Engineer: The target is the plasmid stabilization system protein ParE, from Balneolaceae.

Target sequence: MSNLAFELDDAAEAEFYDIIEYYKQFDKELSLDFVKEFDDAVQRLMKFPKAGHPYLHQTQRIFLNRFPYAIVYKLYRDELIVVFAIMHMRRKPDYWEKRLNP

Starting minibinder: QSIGQIFQEYGVPSLKMLKAVLMNLKIESGQIEEEDLEDYIELRELLIEVLKRMIEKGASEESLEIAIEAIEAAEEAIEEARQ

Predicted structure:
């Protein structure tokens, strides 16, 4: 049986690299810590895809621990996870919603 | 130009790419650990795939050099992790 598939929306990918560059400006170790937490969060997400907190538009969120970001994702037919945003907690809750219907 | 921009422009987003970004940052920070050996091997393989795509798309010589340097750094990390 094949495992759960994973996709990252193009806009969420851009956010991922923007956040890395943002923290790298201050401290290279801080950007590394962010990516470590992000990777750990994605690994937990792939292992327990239904454990995220319910969010807008039938998505779910999981939160990073030391960084003010959440991973906004949707699980399709128990076969595919698409991450639509790596969302700063100060942003408007639904700024990413158009990524659901490109 | 940075290796992150190269991953973004020429890579295909995937779990493997996300791990590769992490491994490359560990190399840049000097955090080479024996337990990560397989991840450094995968990083090297992915960087070679990215380099092939860069060549196909006519990437600048400066960008190619960044990718080649990243491949060499991954090879050094593999050697270090095996010790």
């Amino acid at each position: 049986m094949s495992n759960l598939a994973f996709e990252l929306d193009d806009a969420a990918e851009a956010e991922f690299y923007d956040i890395i560059e943002y923290y790298k400006q201050f401290d290279k170790e801080l950007s590394l810590d962010f990516v470590k937490e992000f990777d750990d969060a994605v690994q937990r997400l792939m292992k327990f895809p239904k454990a995220g907190h319910p969010y807008l538009h039938q998505t779910q969120r999981i939160f990073l621990n030391r960084f003010p970001y959440a991973i906004v994702y949707k699980l399709y037919r128990d076969e595919l996870i698409v991450v639509f945003a790596i969302m700063h907690m100060r942003r408007k809750p639904d700024y990413w919603e158009k990524r659901l219907n490109p | 130009q940075s290796i992150g921009q190269i991953f973004q422009e020429y890579g295909v987003p995937s779990l493997k790419m996300l791990k590769a970004v992490l491994m490359n940052l560990k190399i840049e920070s000097g955090q080479i650990e024996e337990e990560d050996l397989e991840d450094y091997i995968e990083l090297r393989e992915l960087l070679i795939e990215v380099l092939k795509r860069m060549i196909e798309k006519g990437a600048s010589e400066e960008s190619l050099e960044i990718a080649i340097e990243a491949i060499e750094a991954a090879e050094e990390a593999i050697e270090e992790a095996r010790q």

Analyst: Every structure and outcome here is a computer prediction, not a measurement.

Engineer: How would L22→V in the binder change the interaction?

Analyst: It is predicted to weaken it greatly. Binder L22, in helix 2, rests against target V35, K36 and D39. With valine, the model finds no reliable placement. A shorter, β-branched side chain may fit that helical surface poorly.

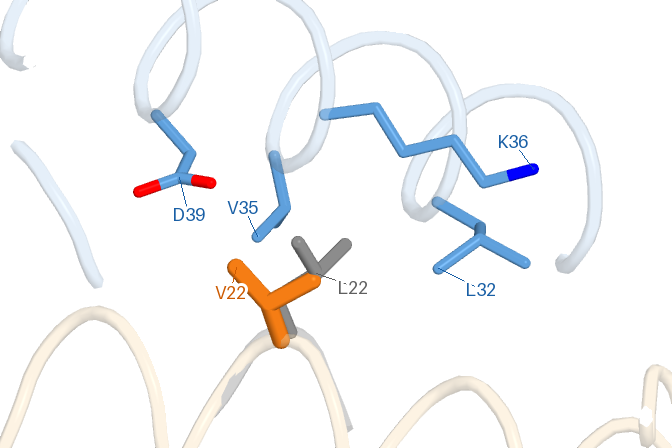
Binder L22→V near target V35, K36 and D39, with the old side chain gray, the new one orange and target residues blue. These views use one predicted model apiece and draw its polar contacts as dashes; the description keeps to bonds found in a majority of the models.

Engineer: Evaluate S2→E/Q8→M/K26→L/E28→K: better binder, worse or equivalent?

Analyst: Much worse, by prediction, with the docking uncertain. In the incumbent, our best design so far, S2 grazes target E21, Q8 meets target Y17, K26 skims target L32 and K36, and E28 forms a salt bridge with target K24. Both E2 and K28 could introduce like-charge repulsion, but no mutation is isolated.

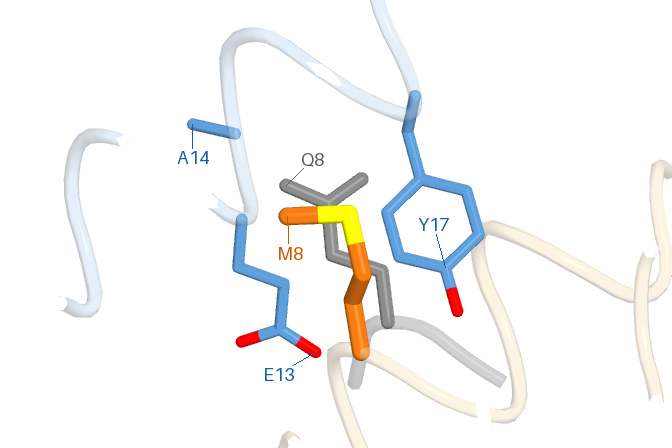
Binder Q8→M, overlaid on the incumbent's pose, near target E13, A14 and Y17.

Engineer: Is the effect of L18→F on affinity positive, negative or null?

Analyst: Negative, in the model. Binder L18, in helix 2, nestles against target F6, F16 and F38. Another aromatic might seem a natural match, but the variant has no dependable pose. Perhaps a rigid ring cannot adapt to the space.

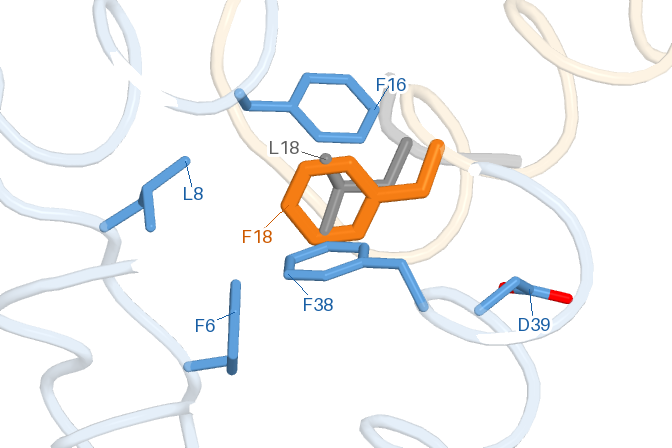
Binder L18→F near target F6, F16 and F38.

Engineer: Briefly: L15→F and binding?

Analyst: It is expected to impair it severely. Binder L15, early in helix 2, contacts target F6 and M46. Phenylalanine leaves the binding mode unresolved, possibly because it is too bulky for this greasy patch.

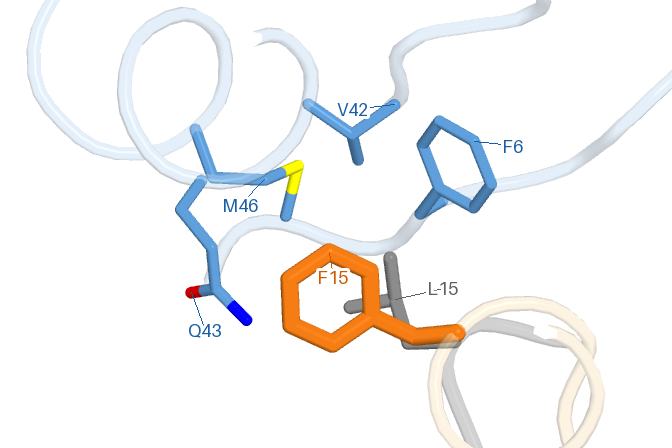
Binder L15→F near target F6 and M46.

Engineer: Is M17→L a favourable change?

Analyst: Predicted to be neutral, so the incumbent stays. Binder M17, in helix 2, only brushes target Y17, and leucine brushes that ring and target E13. Elsewhere, binder G4 gains a backbone hydrogen bond to target Y17, while binder K19 loses its salt bridge to target D39. These and other shifts may cancel.

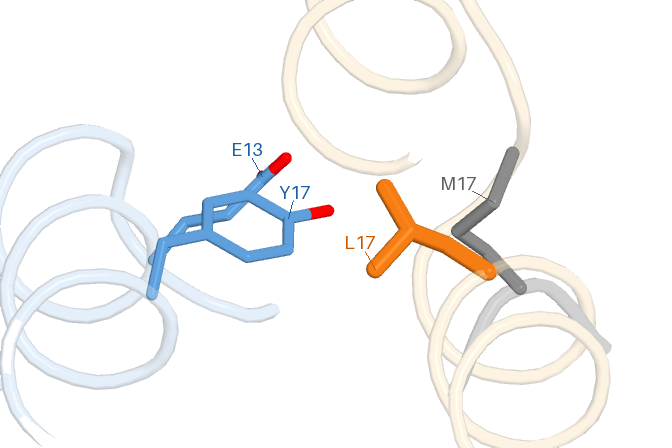
Binder M17→L near target E13 and Y17.

Engineer: Does L22→Y strengthen or weaken the complex?

Analyst: It weakens the modelled complex. Leucine's contacts with target V35, K36 and D39 give way to an uncertain pose. Since a smaller residue also loses, this site seems sensitive to shape.

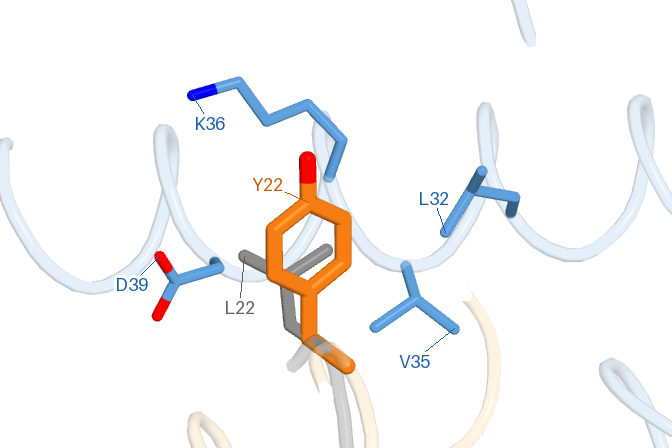
Binder L22→Y near target V35, K36 and D39.

Engineer: How would S29→N change the interaction?

Analyst: It is predicted to strengthen it, and becomes the incumbent. Binder S29, ending helix 2, hardly reaches target K28, E29 and L32. Asparagine lies against target K28 and L32 and hydrogen-bonds to the backbone of target E29. Binder E28 also gains a backbone hydrogen bond with target K28. The longer polar side chain probably anchors this end.

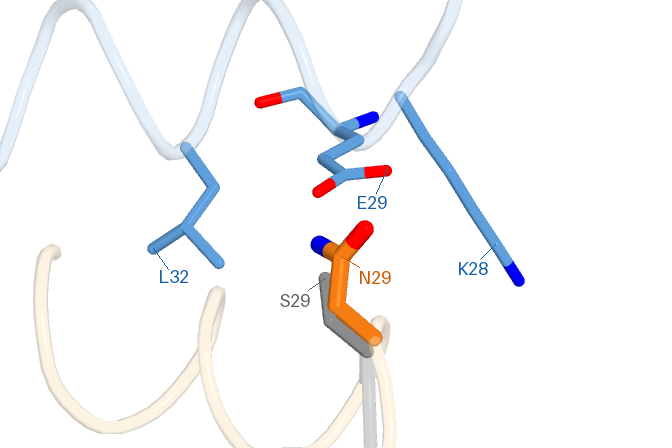
Binder S29→N near target K28, E29 and L32.

Engineer: Evaluate Q5→H/Q8→M/M17→S/L18→R.

Analyst: A better binder, as computed, and all four carry forward. In helix 1, Q5 has no stable contact, whereas H5 meets target Y17 and D18 and hydrogen-bonds to the latter. M8 extends glutamine's contact with target Y17 to D10, E13 and A14. In helix 2, S17 turns a glancing touch on target Y17 into a hydrogen bond. R18 keeps target F16, trading F6 and F38 for Y17.

Binder L15 loses target F6, and binder F7 loses target Y17. Still, the design seems to surround that tyrosine better, though no single mutation can take the credit.

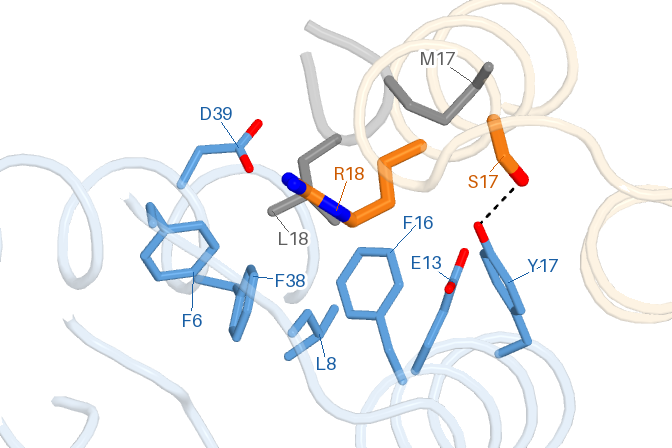
Binder L18→R and M17→S near target F6, F16, Y17 and F38.

Engineer: Is M8→E/S17→N/L22→I/Q31→R positive, negative or null for affinity?

Analyst: Strongly negative in the prediction, with no settled pose. Binder E8 would put an acid beside target D10 and E13, N17 alters the hydrogen-bond partner of target Y17, and I22 brings β-branching to target V35. Binder Q31, in a loop, only skims target L32 in the incumbent. The causes cannot be separated.

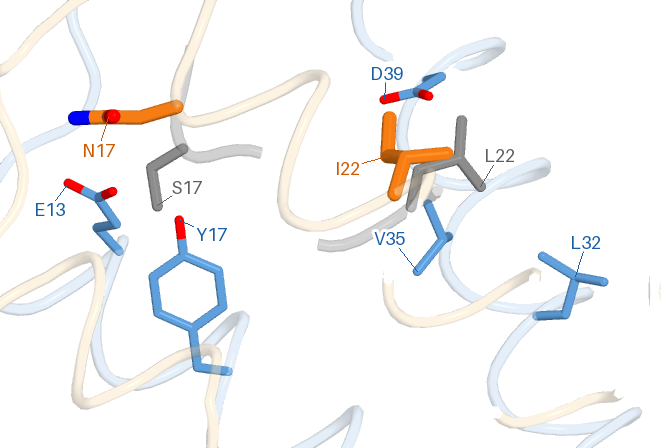
Binder L22→I and S17→N, overlaid on the incumbent's pose, near target Y17 and V35.

Engineer: Briefly: G4→A/S14→G/K26→I/N29→W and binding?

Analyst: Badly impaired, the model predicts, and it cannot place the binder reliably. Binder G4 and S14 sit lightly against target Y17, and K26 contacts target L32. Tryptophan removes the amide through which binder N29 bonds to the backbone of target K28 and E29. That is one plausible cause among several.

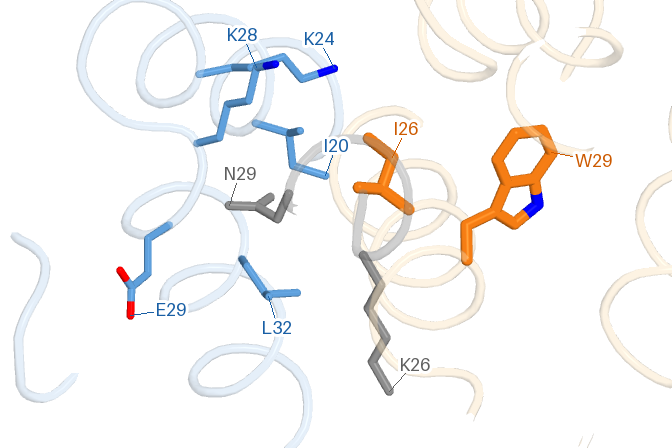
Binder N29→W and K26→I, overlaid on the incumbent's pose, near target K28, E29 and L32.

Engineer: Is Y40→L favourable?

Analyst: Yes, by prediction, and it joins the incumbent. Neither residue at this helix 3 position keeps contact with the target, so contacts don't explain the gain. Leucine favours helices and might steady the binder's fold.

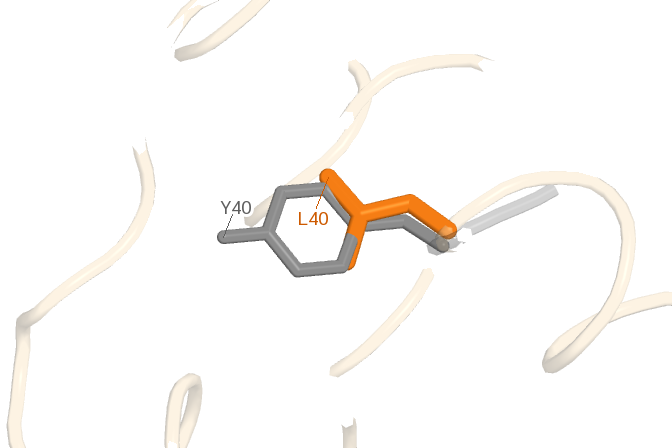
Binder Y40→L, with no target residue close enough to draw.

Engineer: Does L25→T strengthen or weaken the complex?

Analyst: It weakens the predicted complex sharply, leaving the pose in doubt. Binder L25, in helix 2, fits among target I20, S31, L32 and V35. Threonine is shorter and more polar, and probably underfills this largely hydrophobic patch.

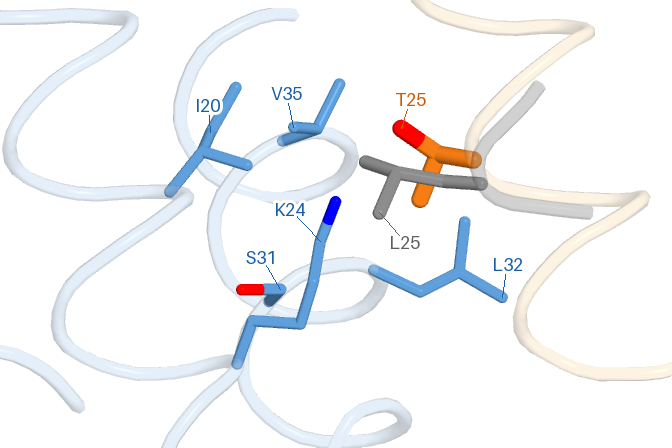
Binder L25→T, overlaid on the incumbent's pose, near target I20, S31, L32 and V35.

Engineer: How would M8→F/V21→I/E28→Q/N29→K change the interaction?

Analyst: It is expected to weaken it greatly, and no convincing arrangement emerges. Binder M8 and V21 both touch target Y17, and larger replacements may crowd it. Q28 gives up the charge that pairs with target K24, and K29 replaces the amide bonded to the target backbone. Any of these could contribute.

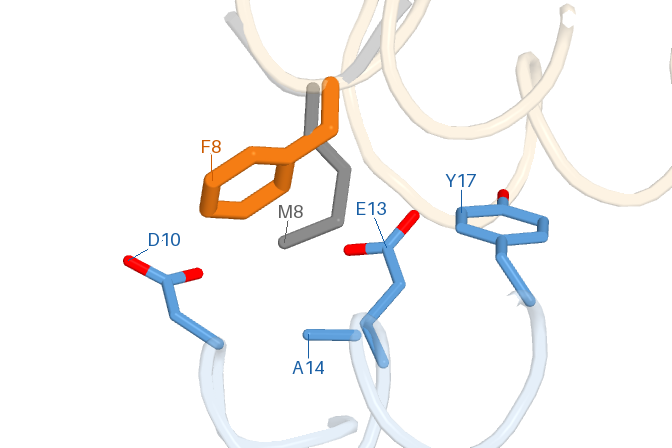
Binder M8→F, overlaid on the incumbent's pose, near target D10, E13, A14 and Y17.

Engineer: Evaluate R44→L: better, worse or equivalent?

Analyst: Better, in the model, so it is kept. Neither arginine nor leucine at this helix 3 position makes lasting contact with the target. An indirect effect through the binder's own packing is possible, but the contacts give no explanation.

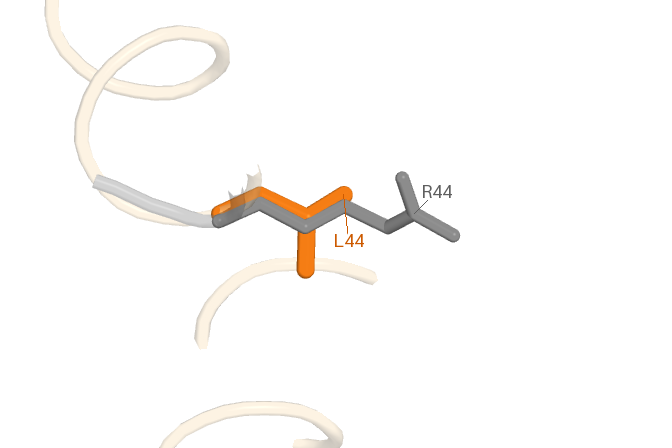
Binder R44→L, with no target residue close enough to draw.

Engineer: Is S17→A/L22→A/Q31→E/A74→V positive, negative or null?

Analyst: Strongly negative for predicted affinity. Binder A17 loses the hydrogen bond to target Y17, and A22 merely grazes target L32 and V35, where leucine sits firmly against V35. Binder E31 turns a light touch into a like-charge approach to target E29. Position 74, in helix 4, stays off the interface. The first three all look costly, though none is isolated.

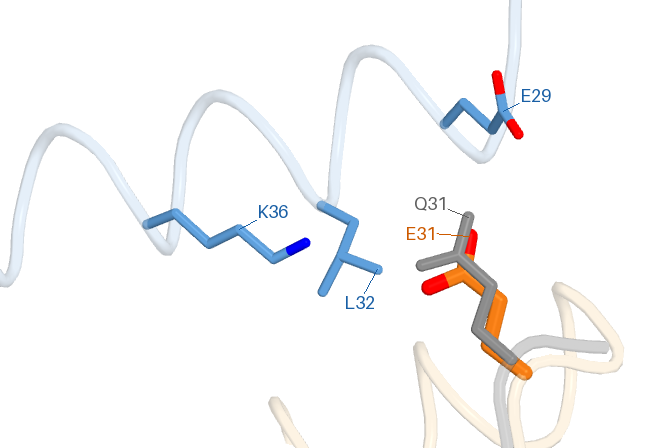
Binder Q31→E near target E29, L32 and K36.

Engineer: Briefly: E28→W and binding?

Analyst: It impairs modelled binding severely, with no trustworthy pose. Binder E28 has a salt bridge to target K24 and a backbone hydrogen bond with target K28. Tryptophan is bulky and uncharged, and every design lacking this glutamate fares badly, suggesting that the charge pair matters.

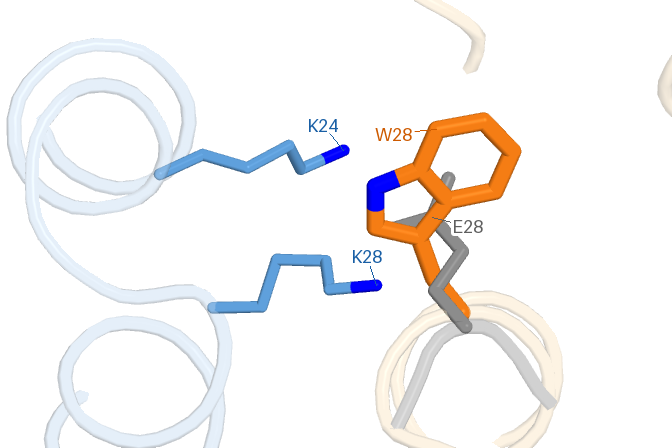
Binder E28→W, overlaid on the incumbent's pose, near target K24 and K28.

Engineer: Is N29→T favourable?

Analyst: No, it is predicted to be unfavourable. Threonine still contacts target K28, E29 and L32, but asparagine's hydrogen bonds to the target backbone disappear, as does binder E28's bond with target K28. Binder Q31 gains contact with target L32, apparently too little to compensate. Like serine, threonine may be too short.

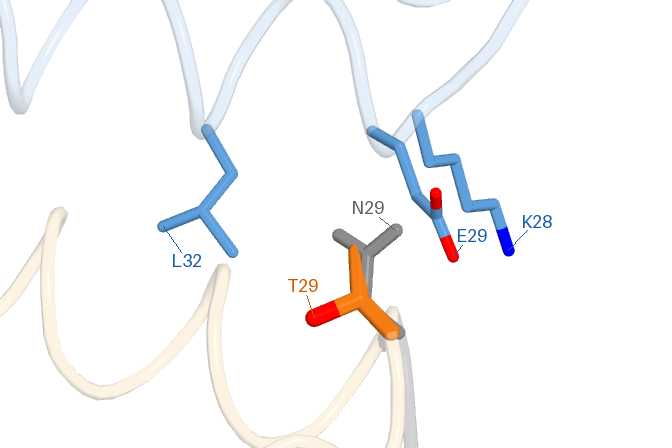
Binder N29→T near target K28, E29 and L32.

Engineer: Does L25→Q strengthen or weaken the complex?

Analyst: It weakens it heavily, as computed, and the docking becomes uncertain. Glutamine has the reach that threonine lacks, but brings a polar amide to target I20, L32 and V35. Together, the two results suggest that this site needs hydrophobic bulk.

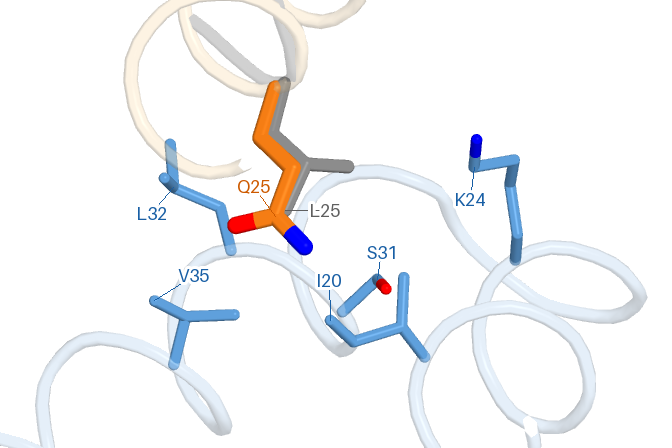
Binder L25→Q, overlaid on the incumbent's pose, near target I20, L32 and V35.

Engineer: How would G4→A alone change the interaction?

Analyst: It is predicted to weaken it greatly, with no secure placement. Binder G4, in helix 1, only just touches target Y17, so even a methyl group may obstruct a close approach. This mutation could have been enough to sink the earlier combination containing it.

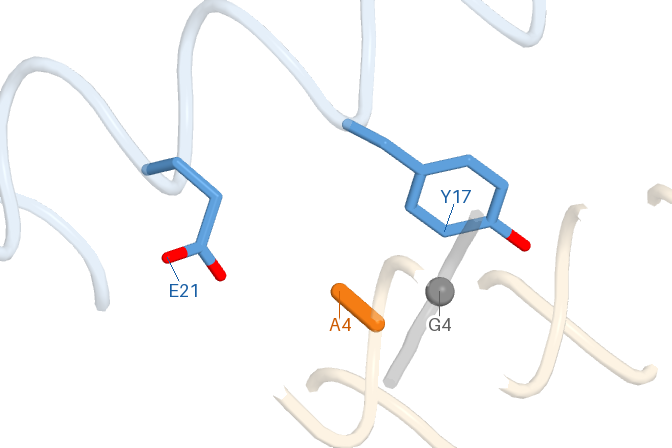
Binder G4→A near target Y17 and E21.

Engineer: Which design is best overall?

Analyst: The one carrying Q5→H/Q8→M/M17→S/L18→R/S29→N/Y40→L/R44→L. It is predicted to bind far better than the start, with a confidently modelled interface.

Final sequence: QSIGHIFMEYGVPSLKSRKAVLMNLKIENGQIEEEDLEDLIELLELLIEVLKRMIEKGASEESLEIAIEAIEAAEEAIEEARQ

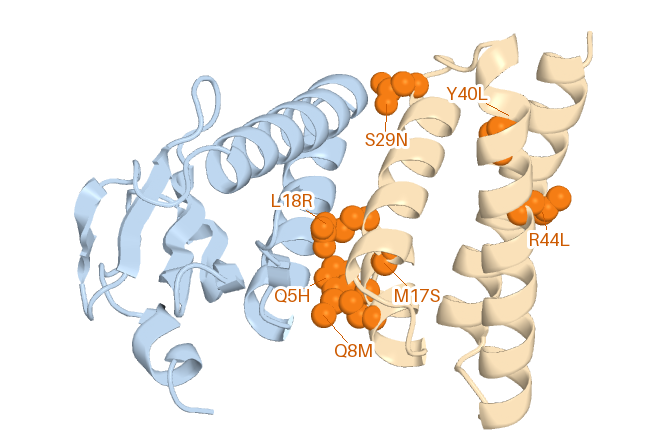
The final complex, with the target pale blue, the binder pale orange and side chains that differ from the start as orange spheres.

Engineer: What does this target want from a binder?

Analyst: The predictions favour surrounding target Y17 with binder H5, M8, S17 and V21, leaving glycine at position 4. Binder H5 also hydrogen-bonds to target D18, S14 to target E13, and R18 lies against target L8 and F16. Support for H5, M8, S17 and R18 applies to them as a group.

Along helix 2, the model prefers leucines at 22 and 25 for the patch around target V35, glutamate at 28 for target K24, and asparagine at 29 for the backbone of target K28 and E29. Away from the interface, it prefers leucines at 40 and 44.

It disfavours phenylalanine at binder 15 or 18, smaller or aromatic residues at 22, polar residues at 25 and, less certainly, acids facing the target's own acidic residues.